The starting design is a nanobody modelled against a largely helical surface of its target, a DUF4398 domain-containing protein.

Target sequence: MSIRWMMAAGLAALTLSGCASNDPAPLEQMRLTEQALEQAKAVGATDDVAELKLAQDKYAAAQIAMTAESYKKARLLAEQAELDARLAESKVLTQKSKDQLGELDKSLKRLRKQLGETD

Starting nanobody: QVQLQESGGGLEQPGGSLRLSCATSGVDLDTDLVGWYRQAPGKQRELVATFLSGGRIYYADFVEGRFTISRDNAKNTVYLQMNGLRPEDTAVYYCHALLLDLRRLEQYRYWGQGTQVTVSS

Every structure and binding outcome described here is computed rather than measured. Numbering is sequential along each chain, and all mutations are in the binder.

The binder's Leu33, Leu52, Ser53 and Tyr58 gather around target Gln63 and Ile64, while its Arg56 pairs with target Asp57. Framework Tyr37 meets target Thr67. In CDR3, Leu98 rests on target Met66, Leu102 and Tyr108 cover target Leu27, and Arg109 pairs with target Glu69.

## Variant 1: L33D, R56A, R109Y

What happens when L33D, R56A and R109Y come together? Leu33 lies against target Gln63, Arg56 forms a salt bridge with target Asp57, and Arg109 forms another with target Glu69.

Predicted affinity decreases sharply, and no reliable pose emerges. Losing both charge pairs is a plausible cause, but the mutations' effects cannot be separated.

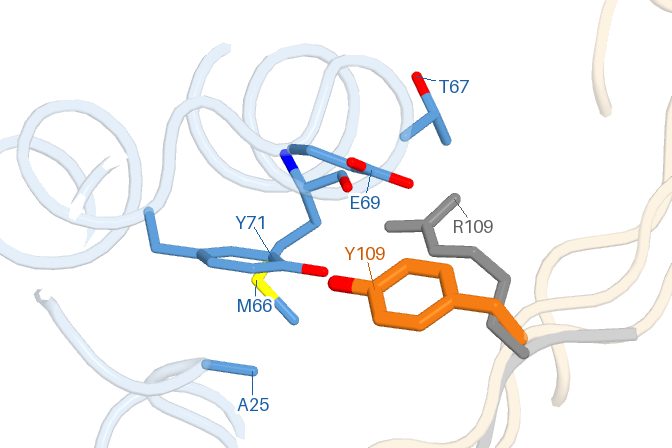
R109Y laid onto the earlier pose, with the old side chain gray, the new one orange, and target Ala25, Met66, Thr67, Glu69 and Tyr71 blue. Here and below, any dashes link polar atoms that lie close in one sampled model; the text goes by what most predictions agree on, which may be fewer bonds.

## Variant 2: R109L

What does R109L do alone? Besides its salt bridge, Arg109 hydrogen-bonds to the target's Tyr71 and Met66 backbone.

The mutation is predicted to impair binding severely, leaving the binder's placement uncertain. Leucine's side chain has neither charge nor hydrogen-bond donors, which suggests that hydrophobic bulk cannot replace arginine's polar interactions here.

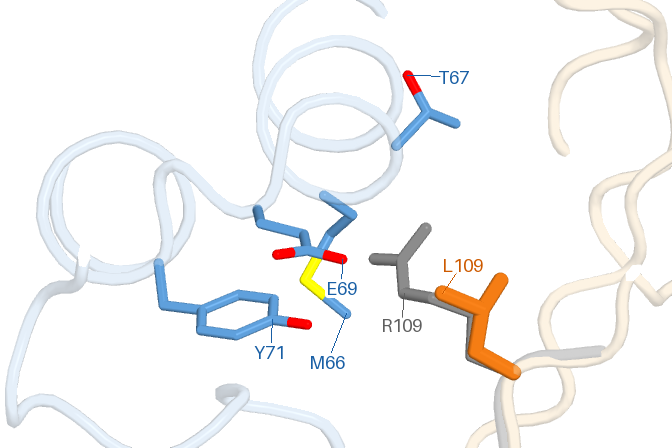
R109L overlaid on the earlier pose beside target Met66, Thr67, Glu69 and Tyr71.

## Variant 3: L102G

How does L102G fare, removing a CDR3 side chain that rests on target Leu27 and Glu28?

It scores above the starting design and becomes the current lead. Gly102 only grazes target Leu27, so the contacts do not explain the gain. Glycine may let the loop settle more comfortably.

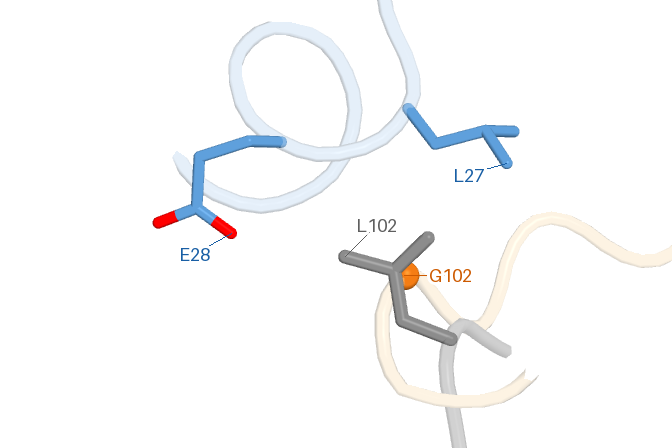
L102G beside target Leu27 and Glu28.

## Variant 4: R109E

What follows from reversing a charge with R109E? In the current lead, Arg109 lies against target Glu69 and hydrogen-bonds to the target's Tyr71 and Met66 backbone.

The reversal is predicted to weaken binding greatly, and no dependable pose results. Glutamate cannot donate a hydrogen bond to the backbone and would probably repel target Glu69.

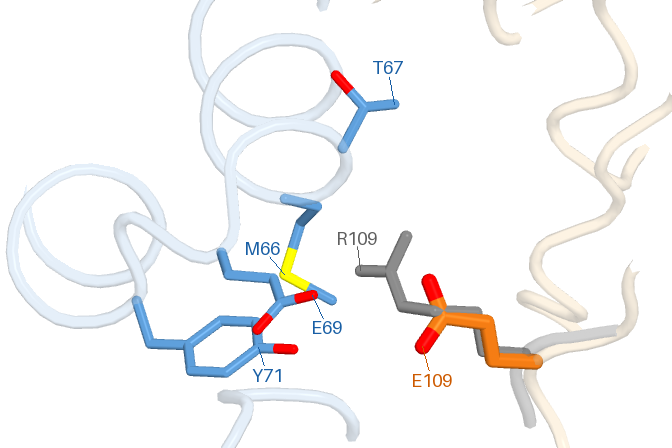
R109E placed on the earlier pose near target Met66, Thr67, Glu69 and Tyr71.

## Variant 5: G102F

What if G102F puts an aromatic ring where Gly102 just brushes target Leu27?

Predicted affinity decreases. Phe102 reaches target Leu27, Met30 and Arg31, but in this setting the added contact perhaps fails to repay the cost of accommodating the ring.

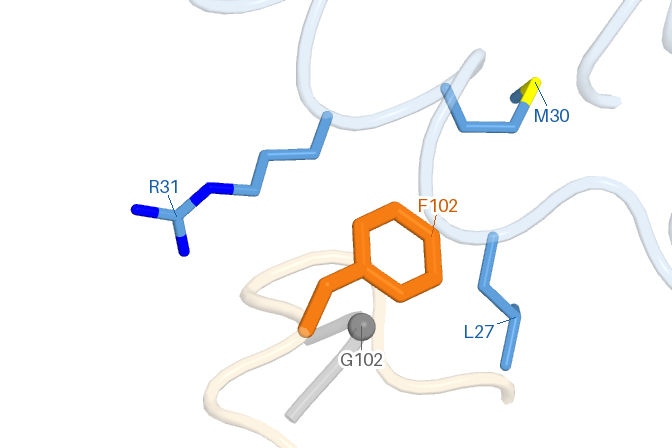
G102F with target Leu27, Met30 and Arg31.

## Variant 6: L52Y

How does CDR2 take to L52Y, given that Leu52 nestles against target Ala60, Gln63 and Ile64?

The variant scores below the current lead. Tyr52 keeps the same partners, but binder Arg56 loses a hydrogen bond to the target's Gln56 backbone, and binder Tyr108 leaves target Ala25 and Leu27. New packing appears on target Thr67 and Leu27. The larger ring may fit less well, though these mixed changes do not settle the cause.

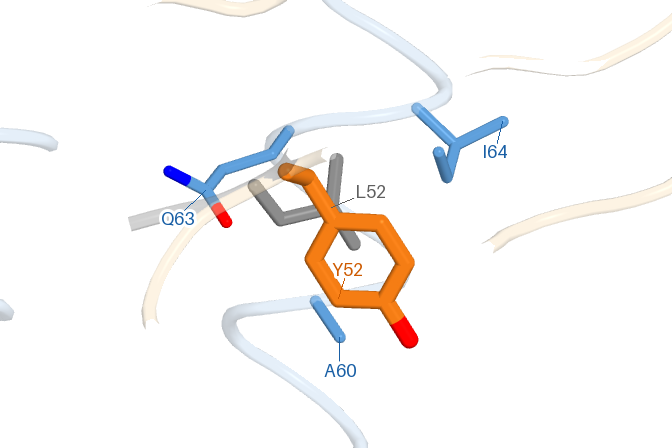
L52Y against target Ala60, Gln63 and Ile64.

## Variant 7: S53G

What comes of S53G, when Ser53 hydrogen-bonds to target Gln63 through both side chain and backbone?

The mutation is predicted to improve binding, and it joins L102G in the current lead. Gly53 keeps only a faint contact with target Gln63. Binder Leu33 and Leu98 now reach target Thr67, and binder Leu105 meets target Leu27, suggesting that a more flexible CDR2 lets the interface resettle. The Arg56 and Tyr108 contacts lost with L52Y disappear here too, so they seem dispensable.

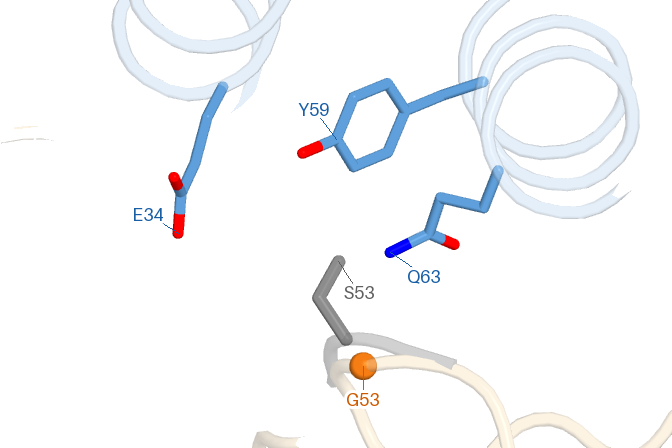
S53G near target Glu34, Tyr59 and Gln63.

## Variant 8: L100S, E106P, R109L

How do L100S, E106P and R109L act together in CDR3? Leu100 rests on target Met66, Glu106 skims target Leu27, and Arg109 holds the target's Glu69 and the backbone of its Met66 and Thr67.

The combination is predicted to be strongly deleterious. The pose shifts, Ser100 only brushes target Glu34, and Pro106 has no lasting partner. Leu109 touches target Glu69 without polar bonds, a likely contributor given the earlier result for R109L alone.

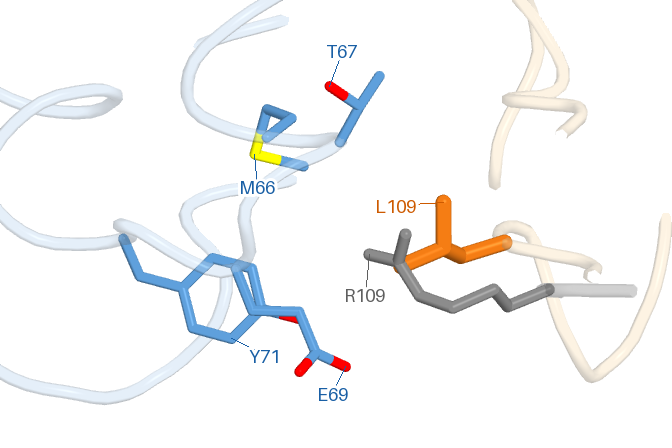
R109L with target Met66, Thr67, Glu69 and Tyr71.

## Variant 9: L52F, Y58F, R109H

What is the effect of L52F, Y58F and R109H? Leu52 and Tyr58 share target Ile64, while Arg109 pairs with target Glu69.

This variant scores far below the current lead and has no trustworthy pose. Histidine is shorter than arginine and mostly uncharged, so it probably cannot keep the salt bridge, although either phenylalanine may also contribute.

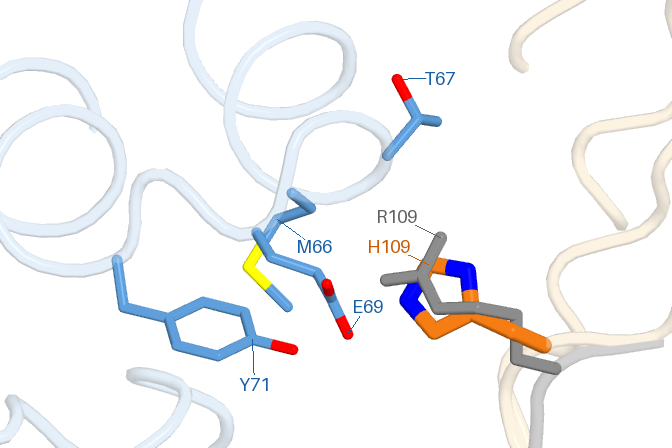
R109H superimposed on the earlier pose by target Met66, Thr67, Glu69 and Tyr71.

## Variant 10: G102F

How does G102F behave with S53G in place, now that Gly102 lightly touches target Arg31?

Predicted affinity decreases steeply, and the binder cannot be placed with confidence. The penalty is larger than before, suggesting that the ring's effect depends on the rest of the binder.

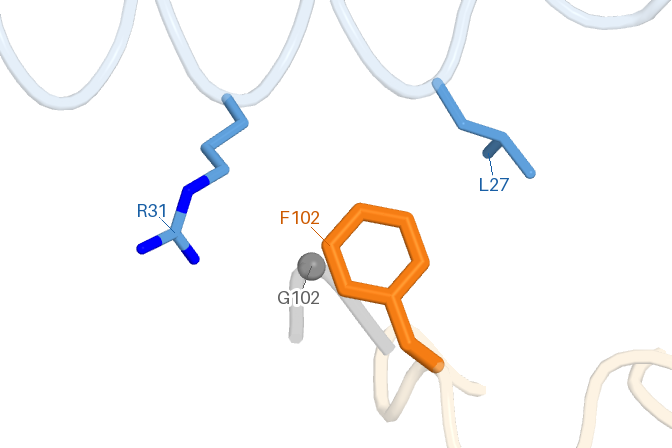
G102F laid onto the earlier pose near target Leu27 and Arg31.

## Variant 11: G54L

What does G54L change, given that Gly54 in CDR2 has no consistent contact with the target?

It is predicted to weaken binding greatly. Leu54 finds no stable partner either, while packing is lost between binder Leu52 and target Gln63, and between binder Leu105 and target Glu28. An indirect effect through loop shape is possible.

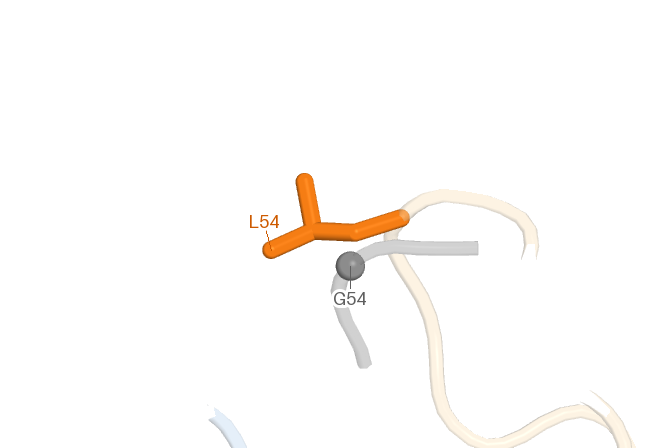
G54L with the old binder laid onto the new pose and no target residue close enough to draw.

## Variant 12: L33I, L52S, R103L

Where do L33I, L52S and R103L take the design? Leu33 contacts target Gln63 and Thr67, Leu52 covers target Ala60, Gln63 and Ile64, and Arg103 grazes target Arg31.

Together they are predicted to impair binding severely, with no clear pose. Small, polar serine may leave the target's hydrophobic patch uncovered, but that mutation is not tested alone.

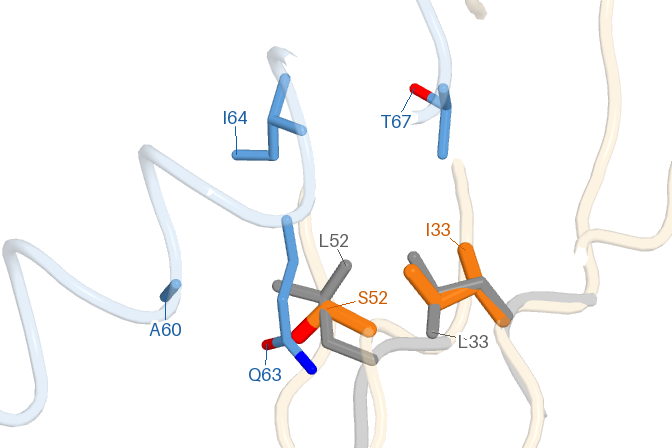
L52S and L33I overlaid on the earlier pose with target Ala60, Gln63, Ile64 and Thr67.

## Variant 13: L52T, L98G, R109K

What results from L52T, L98G and R109K? Leu52 sits on target Ala60, Gln63 and Ile64, and Leu98 on target Met66 and Thr67. Arg109 bonds to the backbone of those last two and pairs with target Glu69.

The variant scores far below the current lead. In a shifted pose, Thr52 retains only target Ala60 and Gly98 loses contact. Lys109 keeps the salt bridge without the backbone hydrogen bonds, so that charge pair seems insufficient when packing is also stripped away.

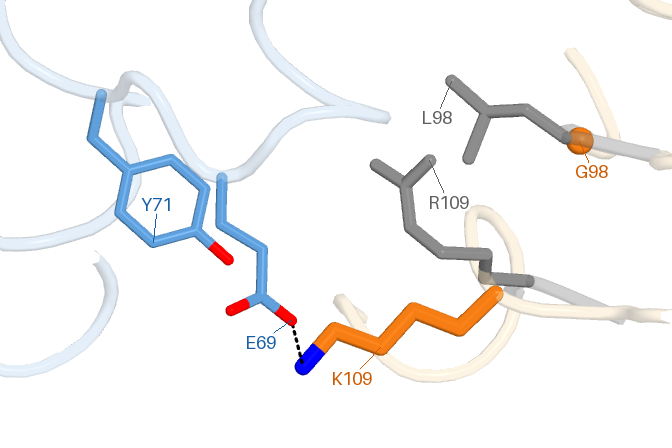
R109K and L98G near target Glu69 and Tyr71, with the old binder laid onto the new pose.

## Variant 14: Y58K, Q107F, R109P

How does the interface respond to Y58K, Q107F and R109P? Tyr58 leans on target Ile64, Gln107 touches target Leu27 and hydrogen-bonds to target Tyr71, and Arg109 engages target Glu69 and the nearby backbone.

Predicted affinity decreases drastically, and no credible pose remains. Each mutation removes chemistry suited to an existing contact, and proline may also distort CDR3, so the cause could be shared.

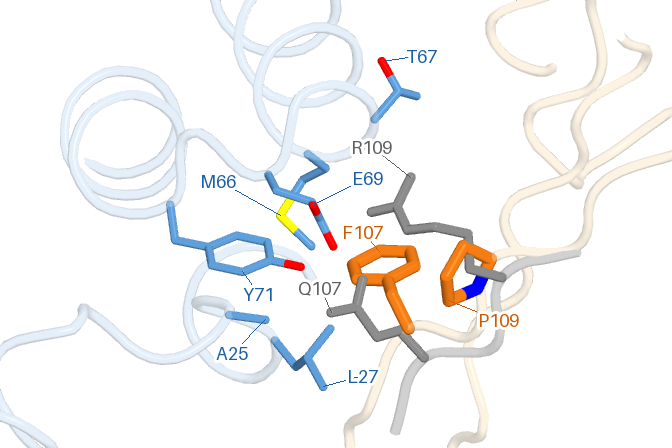
Q107F and R109P placed on the earlier pose among target Ala25, Leu27, Met66, Thr67, Glu69 and Tyr71.

## Variant 15: G53N

What if G53N adds a polar side chain where Gly53 only skims target Gln63?

The mutation is predicted to be about neutral, and the current lead keeps glycine. Asn53 hydrogen-bonds to target Glu34, rests on target Tyr59 and makes a backbone hydrogen bond to target Gln63. These gains may be offset elsewhere: some packing on target Thr67 and Leu27 disappears, and binder Arg56 approaches the like-charged target Lys53.

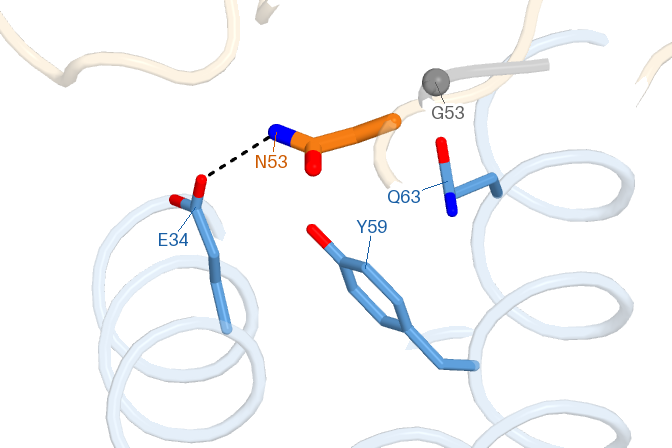
G53N with target Glu34, Tyr59 and Gln63.

## Variant 16: R56L

How does R56L fare, replacing an arginine that lies along target Gln56 and pairs with target Asp57?

It is predicted to be highly deleterious, leaving the pose unresolved. As the only mutation, it points to the salt bridge as a likely anchor that leucine cannot supply.

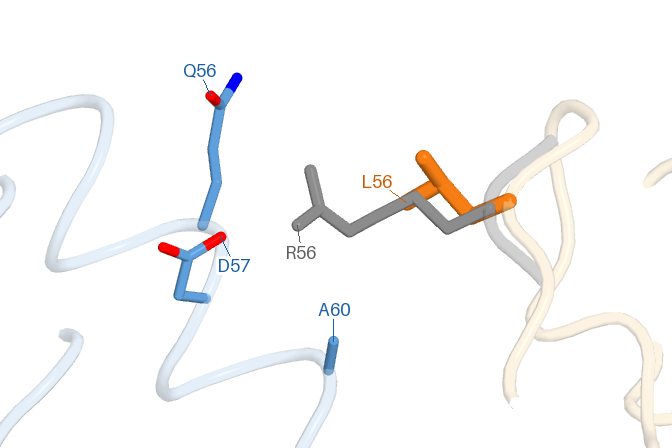
R56L overlaid on the earlier pose beside target Gln56, Asp57 and Ala60.

## Variant 17: L52I, L98F, Q107D

What do L52I, L98F and Q107D do jointly? Leu52 covers the patch around target Ile64, Leu98 meets target Met66 and Thr67, and Gln107 contacts target Leu27 and Tyr71.

They are predicted to weaken binding. The binder docks differently, with Ile52 at target Ile64, Ala65 and Lys73, Phe98 on target Asp57, Lys58 and Ala61, and Asp107 disengaged. The original fit is presumably disrupted, though no single mutation can be blamed.

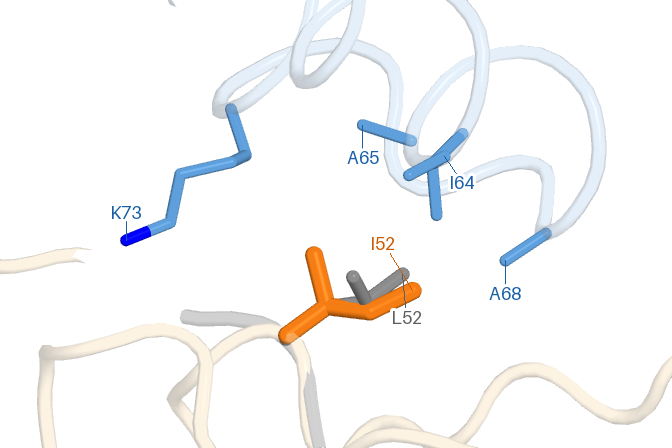
L52I near target Ile64, Ala65, Ala68 and Lys73, with the old binder laid onto the new pose.

## Variant 18: L105D

What happens with L105D, at a leucine lying against target Leu27 and Glu28?

Predicted affinity decreases sharply. The binder adopts another pose in which Asp105 has no stable contact. A carboxylate is probably a poor neighbour for both the target's hydrophobic Leu27 and its acidic Glu28.

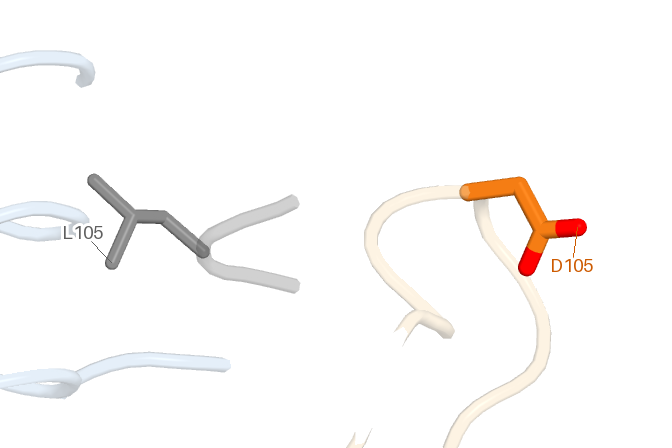
L105D with the old binder superimposed on the new pose and no target residue near enough to show.

## Variant 19: G54L, G102F, E106R

How do G54L, G102F and E106R behave together? Gly54 has no regular partner, Gly102 brushes target Arg31, and Glu106 grazes target Leu27.

The combination is predicted to strengthen binding and becomes the current lead. Phe102 lies against target Met30, Arg31 and Glu34, while Leu54 still lacks a partner and Arg106 only skims target Leu27. Since G54L and G102F each score below their leads alone, the gain appears to depend on the combination. E106R might reshape CDR3 or suit the nearby acidic target surface, but it is never isolated and its contacts offer no explanation.

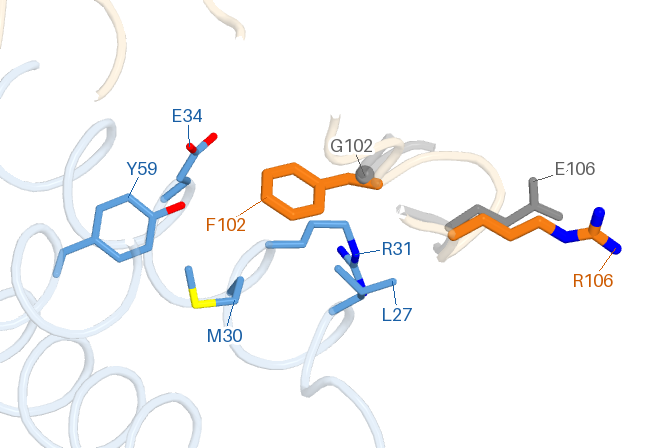
G102F and E106R with target Leu27, Met30, Arg31, Glu34 and Tyr59.

## What the target asks of a binder

Variant 19 is the best design overall. It carries S53G, G54L, L102F and E106R relative to the start, scores far above it, and has a confidently predicted interface.

Final nanobody: QVQLQESGGGLEQPGGSLRLSCATSGVDLDTDLVGWYRQAPGKQRELVATFLGLGRIYYADFVEGRFTISRDNAKNTVYLQMNGLRPEDTAVYYCHALLLDFRRLRQYRYWGQGTQVTVSS

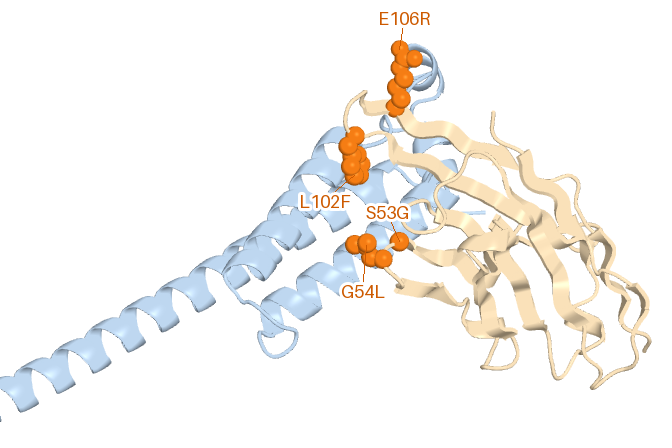
The whole final complex, with the target pale blue, the binder pale orange and side chains that differ from the start as orange spheres.

The predictions favor arginine at binder position 56, opposite target Asp57, and at 109, where it engages the target's Glu69 and the backbone of its Met66 and Thr67. They also favor hydrophobic cover for the helical surface: binder Leu52 and Tyr58 on target Ile64, binder Leu33 and Leu98 around target Thr67, and binder Leu105 on target Leu27. Binder Tyr37 and Gln107 add hydrogen bonds to target Thr67 and Tyr71, respectively. Among these positions, single mutations support only Arg56, Arg109, Leu52 and Leu105.

At binder position 53, glycine and asparagine do about equally well. Phe102 and Leu54 are favored only in combination with each other and Arg106. The predictions argue against replacing either anchoring arginine, enlarging Leu52 to tyrosine or putting aspartate at 105, and they do not reliably reward a side chain simply for touching more of the target.